The target is a ribosome-associated protein from Micrococcaceae.

Here is its sequence: MLVGDNRGMSTKSETLAIRDDMIRLGQALKLANVVEDGVEAREAIQAGDIQVNGETETRRGRQLHAGDVITIPELNLDLRIETA

And here is the starting antibody Fv, its heavy chain (HC) and light chain (LC) each numbered sequentially: VH: QVQLVQSGAEVKKPGSSVKVSCKASGGSSNLRIVSWVRQAPGQGLEWMGWILLTFGPTNYAQKFQGRVIITADESSNTAYMELNSLKSEDTAVYYCAKTEFFPPPDDPGRYVYVLSIWGQGTMVTVSS VL: DIVLTQTPLSLPVSLGDQASISCRSSQSVLDSNGNENLHWYLQKPGQSPKLLIYKVSNRLSGVPDRFSGSGSGTDFTLKISRVEAEDLGVYFCSQYRRGMQYTFGAGTKLELK

The predicted pose of the binder on its target:
């Protein structure tokens, strides 16, 4: 439990609204405006810098549905997928 | 070329607040993440925190927690830093910097965050 | 917090000299993926800082090859093989490790003798 111990803010939890019932992880990062483009998304994912539901995910095509949570530890950010 | 343009110099009394703006202009790239860094006269650099324009601030430096408020207006591509309860020690140039997730194209995905493009700086003077 | 200690704080040189600037961290700057998140910035007189080298040794596009970064663990070095007038200014090392704050060294002023 490293979050909230004088290192800075607790992990920020936000929602990412999607139009369809599914979004691929690489597309989700772009939609969230946390990467510049698809190359950056692929590199961040393949580097193991992105978690889905608490586990490292290295596939940019990982399908996400409502209720799935993306964690970006370097940005101190959790994103919950929600349908619009 | 994208440029970060900051608001003008300010003179403030102790106990007051200052709010500095930082707007991207001259390029097609939107800001995504903006850091604030200050530099007291003749001194080094102190990182204050960063903000994700879409989601708000996610990290503040411990030294400034409780006194700094970083905000943004994503639609205008502008970030703001407000520092409250000013003291003479807060006299400094305040910089904004575009913070980038920076992979070299042929690196196997070892991403780091760097402060790639800096604003011109805003001098804030706190004096009685 | 990770403290970065730069030495020397002032480095007087003649043009054409080799310059060497040290940055020592109080803790490892390795992240959980093995990246060493140590970077170098140059602030020329009257200017904003500019990124020079990222991840220890990677020069940004447009940075001359007379600049080289090296090191590992807690000990890092920036070298300039032949100092030119445009290289004068203050050099800062910086770090960000996952879950930790961004910090800078105190700076090394490269100045004419």

Every structure here is predicted, and every binding outcome is computed from those structures rather than measured.

## Variant 1: HC 103, LC 99

Introducing HC Pro103→Ser / LC Gly99→Leu increases predicted affinity. Both old residues only graze the target. Now the serine hydrogen-bonds to target Glu43, and the leucine rests against target Pro73 and Glu74. The pose also shifts, and we can't credit either mutation alone. This becomes the parent sequence, which we keep until a variant improves on it.

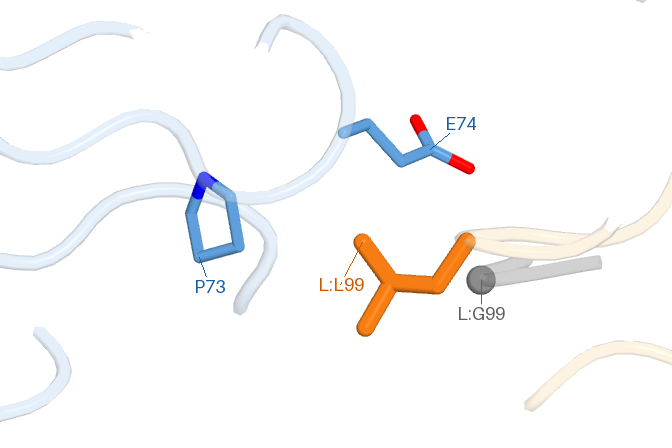
LC Gly99→Leu, old in gray and new in orange, with target Pro73 and Glu74 in blue. The close-ups each come from a single predicted structure, whose polar contacts are dashed; some don't hold up in repeat predictions, and the text doesn't count them.

## Variant 2: HC 101

With HC Phe101→Leu, predicted affinity falls. Either side chain touches target Glu40, but hydrogen bonds from HC Gly109 to target Glu43 and from HC Tyr111 to target Asp49 disappear. The ring may help position the loop.

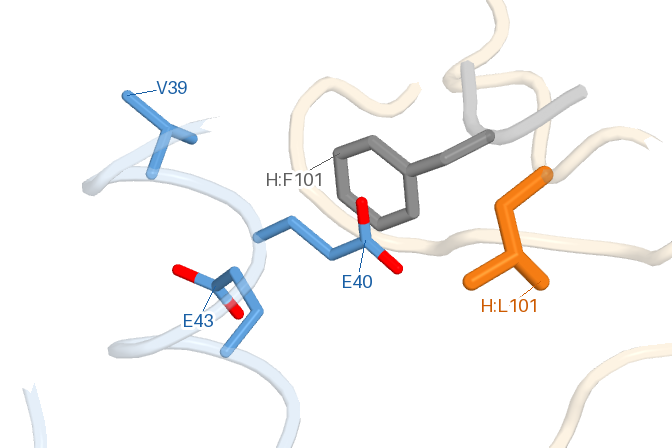
HC Phe101→Leu with target Val39, Glu40 and Glu43.

## Variant 3: HC 103 and 113

HC Ser103→Asp / HC Tyr113→Leu makes the modelled binding far worse. Aspartate loses the serine's hydrogen bond to target Glu43, and the two acids probably repel. HC 113 has no stable contact before or after, though it could contribute to the pose shift, in which bonds to target Asp49 break.

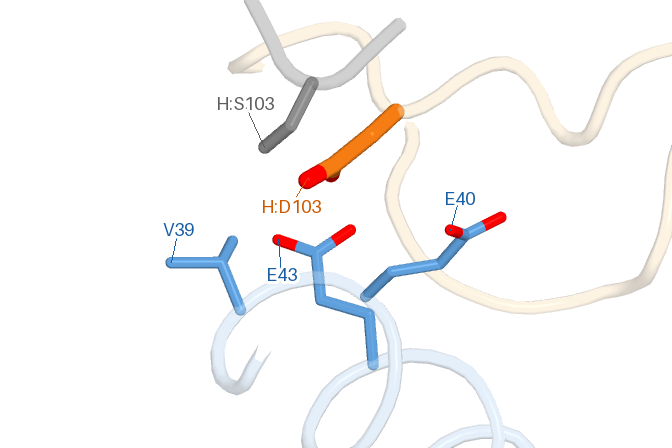
HC Ser103→Asp with target Val39, Glu40 and Glu43.

## Variant 4: HC 111

Introducing HC Tyr111→Phe leaves computed affinity about unchanged. The hydroxyl's bond to target Asp49 goes, but the ring lies against that residue and target Glu74. New packing by HC Phe102 may compensate. We keep the tyrosine.

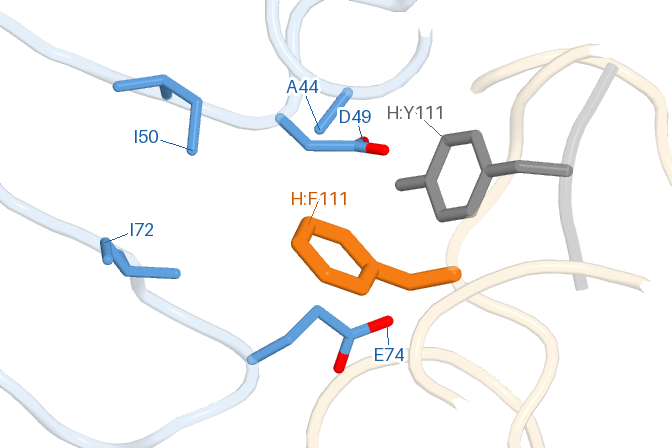
HC Tyr111→Phe with target Ala44, Asp49 and Glu74.

## Variant 5: HC 52 and 54

With HC Leu52→Ala / HC Thr54→Tyr, predicted affinity falls sharply. In the parent sequence, the leucine brushes target Val34, Leu75 and Leu77, and the threonine hydrogen-bonds to target Asn33. The variant has no reliable pose, so a cavity or crowding is only a guess.

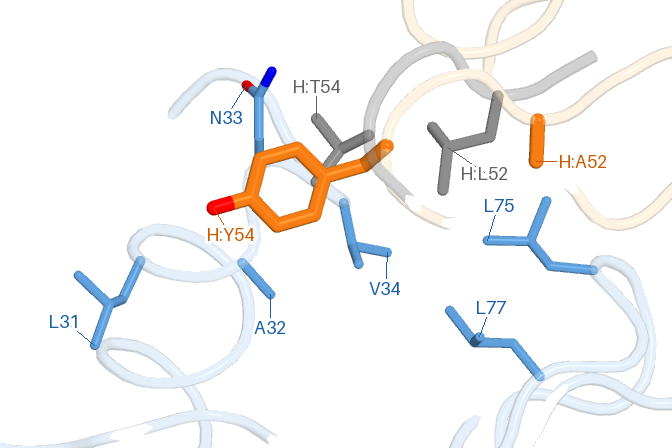
HC Leu52→Ala / HC Thr54→Tyr with target Asn33, Val34, Leu75 and Leu77.

## Variant 6: HC 55, LC 99

HC Phe55→Leu / LC Leu99→Ala is predicted to make binding much worse. The phenylalanine normally lies against target Glu14, Ala32, Leu77 and Leu79, and LC Leu99 against target Pro73 and Glu74. Shrinking both plausibly costs packing, though the new pose is too uncertain to tell.

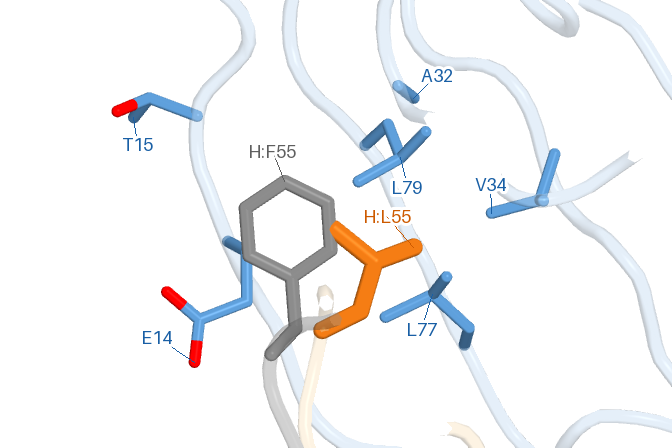
HC Phe55→Leu with target Glu14, Ala32, Leu77 and Leu79.

## Variant 7: HC 58, LC 98

Introducing HC Thr58→Ser / LC Arg98→Val decreases expected affinity. The pose shifts, and HC 58 loses its backbone hydrogen bond to target Asn76. The valine touches target Val3 but, being uncharged, cannot replace the arginine's salt bridge to target Asp49. Either loss could matter.

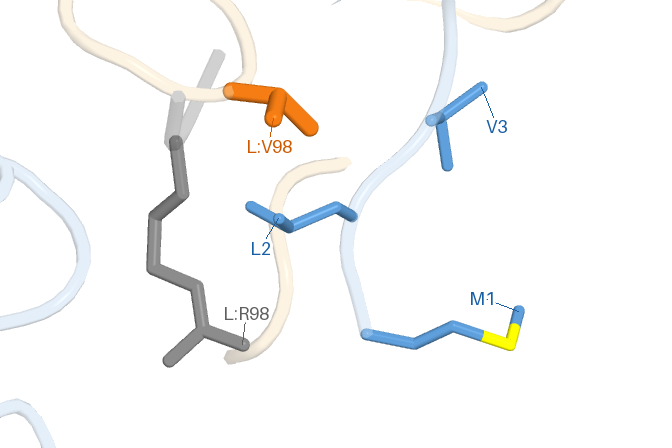
LC Arg98→Val with target Met1, Leu2 and Val3.

## Variant 8: HC 32 and 57

With HC Arg32→Asn / HC Pro57→Ser, computed affinity drops. Salt bridges to target Glu36 and Glu40 give way to a hydrogen bond to Glu36, probably a poor trade on this acidic surface. The serine bonds to target Glu14 but gives up the proline's packing against target Asn76 and Leu77.

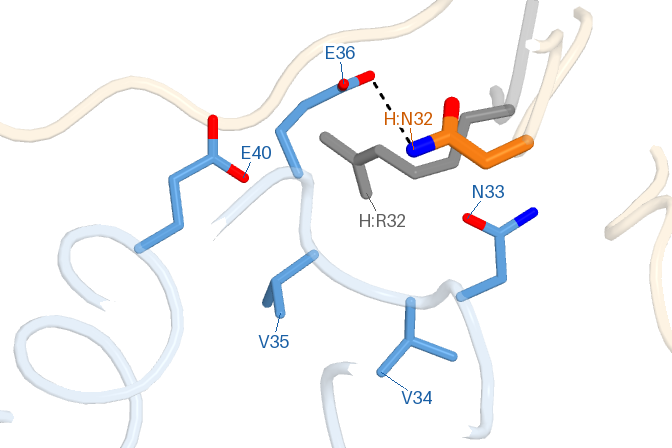
HC Arg32→Asn with target Asn33, Glu36 and Glu40.

## Variant 9: HC 32 and 101

HC Arg32→Asn / HC Phe101→Lys makes predicted binding far worse. You might expect lysine to suit target Glu40, which the phenylalanine touches. Apparently it cannot make up for losing both the ring and the arginine, though we have no trustworthy pose to inspect.

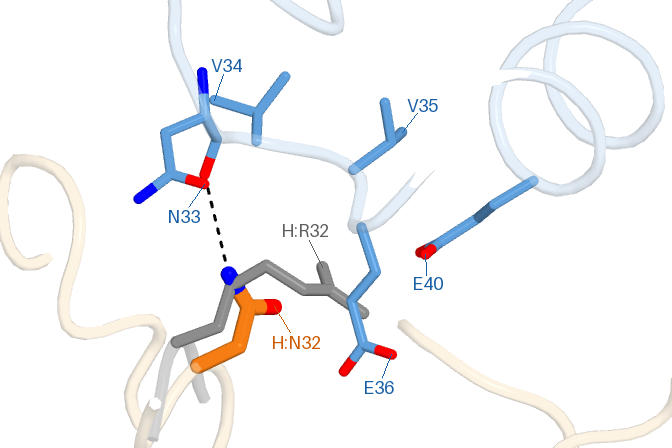
HC Arg32→Asn with target Val34, Glu36 and Glu40.

## Variant 10: HC 32 and 54

Introducing HC Arg32→Gln / HC Thr54→Pro greatly decreases modelled affinity. The antibody can't be placed confidently, so we reason from chemistry: glutamine offers no charge for target Glu36 and Glu40, and proline cannot donate a hydrogen bond to target Asn33.

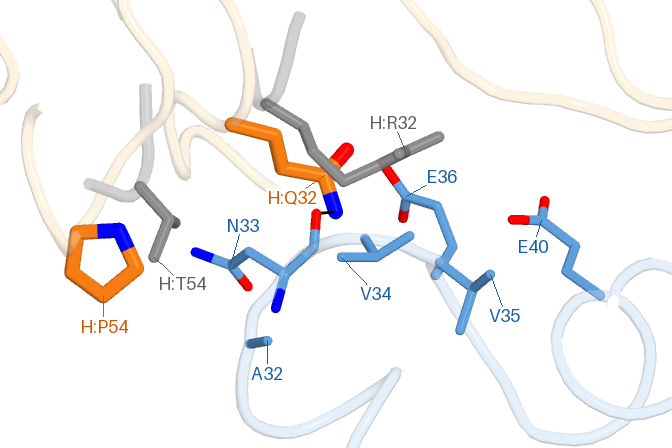
HC Arg32→Gln / HC Thr54→Pro with target Asn33, Glu36 and Glu40.

## Variant 11: HC 52

With HC Leu52→Phe, predicted affinity rises. Where leucine hardly reaches target Asn33, Val34, Leu75 and Leu77, phenylalanine settles against them. The larger ring seems to fill this mostly hydrophobic patch, outweighing a lost salt bridge between LC Arg98 and target Asp49. This is our new parent sequence.

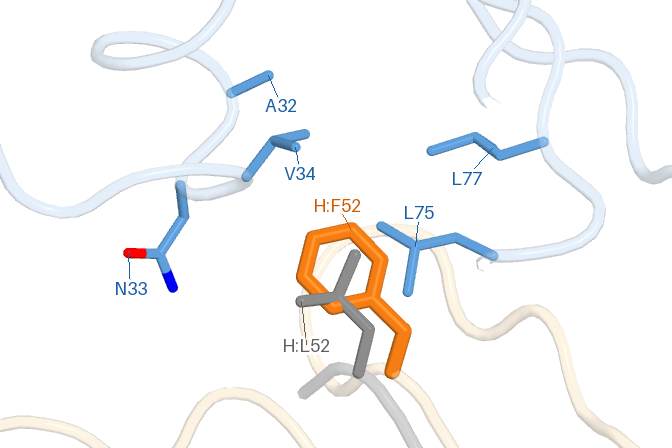
HC Leu52→Phe with target Asn33, Val34, Leu75 and Leu77.

## Variant 12: HC 32 and 52

HC Arg32→Tyr / HC Phe52→Asn makes computed binding much weaker. We remove the charge that pairs with target Glu40 and offer the hydrophobic patch a small polar amide. Both plausibly hurt, but no dependable pose shows how.

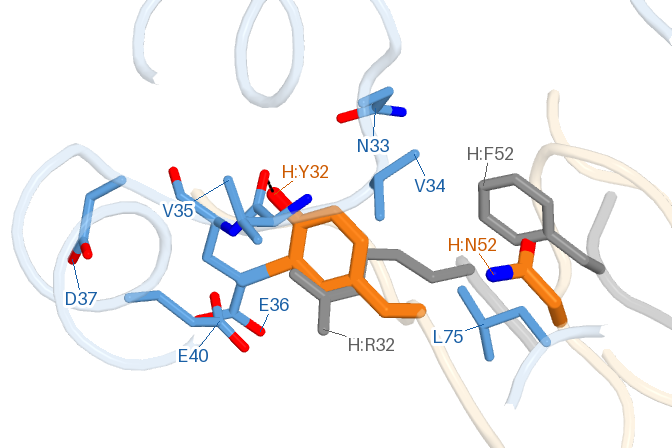
HC Arg32→Tyr / HC Phe52→Asn with target Val34, Glu36, Glu40 and Leu75.

## Variant 13: HC 101, LC 100

Introducing HC Phe101→Tyr / LC Met100→Asn increases predicted affinity. The phenylalanine only skims target Val34 and Glu40, whereas tyrosine, with its added hydroxyl, hydrogen-bonds to the Val34 backbone. Meanwhile LC 100 lets go of target Asp5, Asn6 and Arg7. The new bond is a tempting explanation, but the mutations arrive together. Both join the parent sequence.

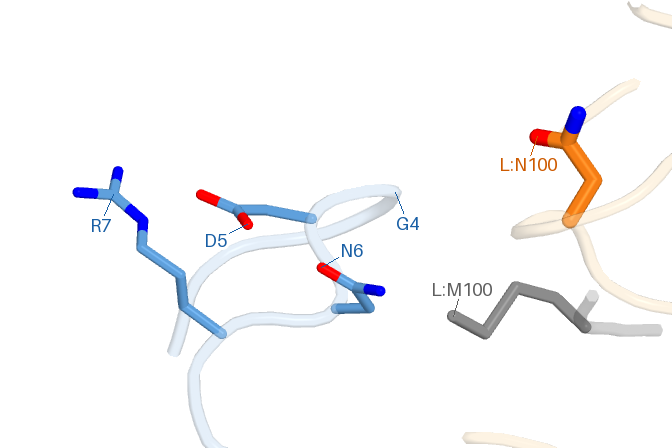
LC Met100→Asn with target Asp5, Asn6 and Arg7.

## Variant 14: HC 99 and 102

With HC Thr99→Glu / HC Phe102→Leu, expected affinity stays about where it was. HC 99 makes no lasting contact either way. HC 102 leaves target Glu40, but the pose shifts and HC Tyr101 and Tyr113 engage that residue, perhaps compensating. Neither mutation is kept.

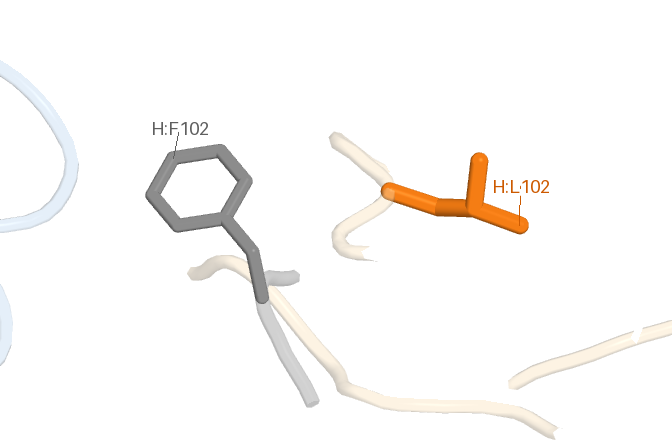
HC Phe102→Leu, with no target residue near enough to draw.

## Variant 15: HC 52 and 102

HC Phe52→Tyr / HC Phe102→Gly makes modelled binding far worse. Tyrosine keeps the hydrophobic contacts and adds hydrogen bonds to the backbone of target Ala32 and Asn33, so its contacts don't explain the drop. Glycine loses the packing against target Glu40 and may loosen the loop.

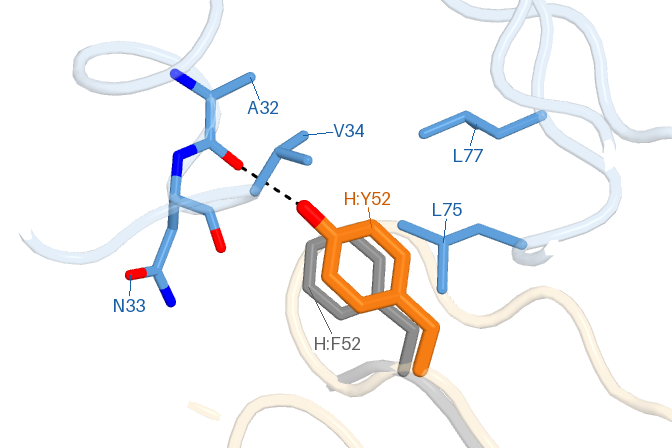
HC Phe52→Tyr with target Ala32, Asn33, Val34 and Leu75.

## Variant 16: HC 52 and 101

Introducing HC Phe52→Tyr / HC Tyr101→Phe sharply decreases predicted affinity. HC Tyr52 again bonds to the target backbone, while HC 101 trades its bond to target Val34 for packing against target Glu74 and Leu75. Both variants carrying HC Tyr52 fare badly, suggesting a cost to burying that hydroxyl, though neither isolates it.

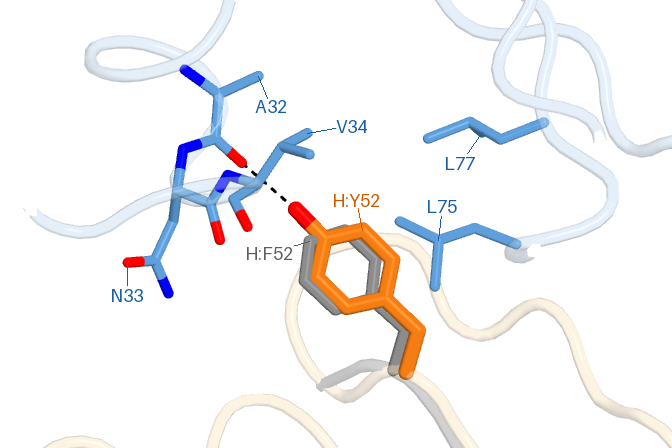
HC Phe52→Tyr with target Ala32, Asn33, Val34 and Leu77.

## What this target wants

The best design is variant 13, predicted to bind far better than the start, with a confidently modelled interface. It carries HC Leu52→Phe / HC Phe101→Tyr / HC Pro103→Ser / LC Gly99→Leu / LC Met100→Asn.

Here is its sequence: VH: QVQLVQSGAEVKKPGSSVKVSCKASGGSSNLRIVSWVRQAPGQGLEWMGWIFLTFGPTNYAQKFQGRVIITADESSNTAYMELNSLKSEDTAVYYCAKTEYFSPPDDPGRYVYVLSIWGQGTMVTVSS VL: DIVLTQTPLSLPVSLGDQASISCRSSQSVLDSNGNENLHWYLQKPGQSPKLLIYKVSNRLSGVPDRFSGSGSGTDFTLKISRVEAEDLGVYFCSQYRRLNQYTFGAGTKLELK

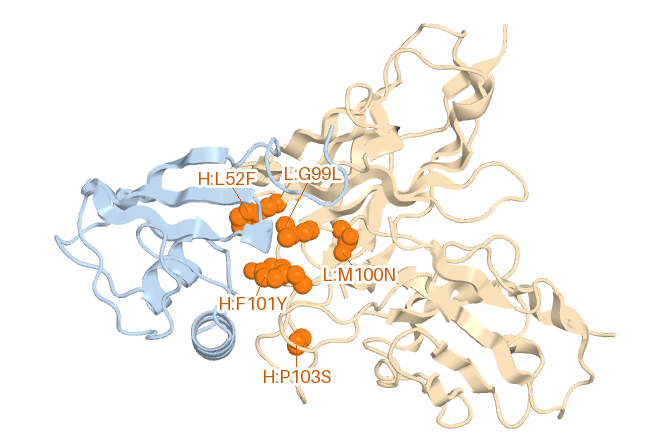
The final complex, target pale blue and binder pale orange, with side chains that differ from the start as orange spheres.

The predictions favor phenylalanines at HC 52 and 55, covering the hydrophobic surface around target Val34, Leu75, Leu77 and Leu79. HC Phe52 is the clearest case, because its gain appears in isolation. Around that core, they favor positive charge: HC Arg32 for target Glu36 and Glu40, and LC Arg98 for target Glu74. They also favor designs with hydroxyl side chains at HC 54, 101 and 103, within reach of target Asn33, the Val34 backbone and Glu43 respectively, and with leucine at LC 99.

HC 111 tolerates phenylalanine, and HC 102 appears to tolerate leucine. The predictions argue against neutralizing either arginine, shrinking the core residues, adding polarity at HC 52, removing the ring at HC 101, or placing an acid beside target Glu43. Most of those warnings come from paired mutations, so each position's share remains an inference.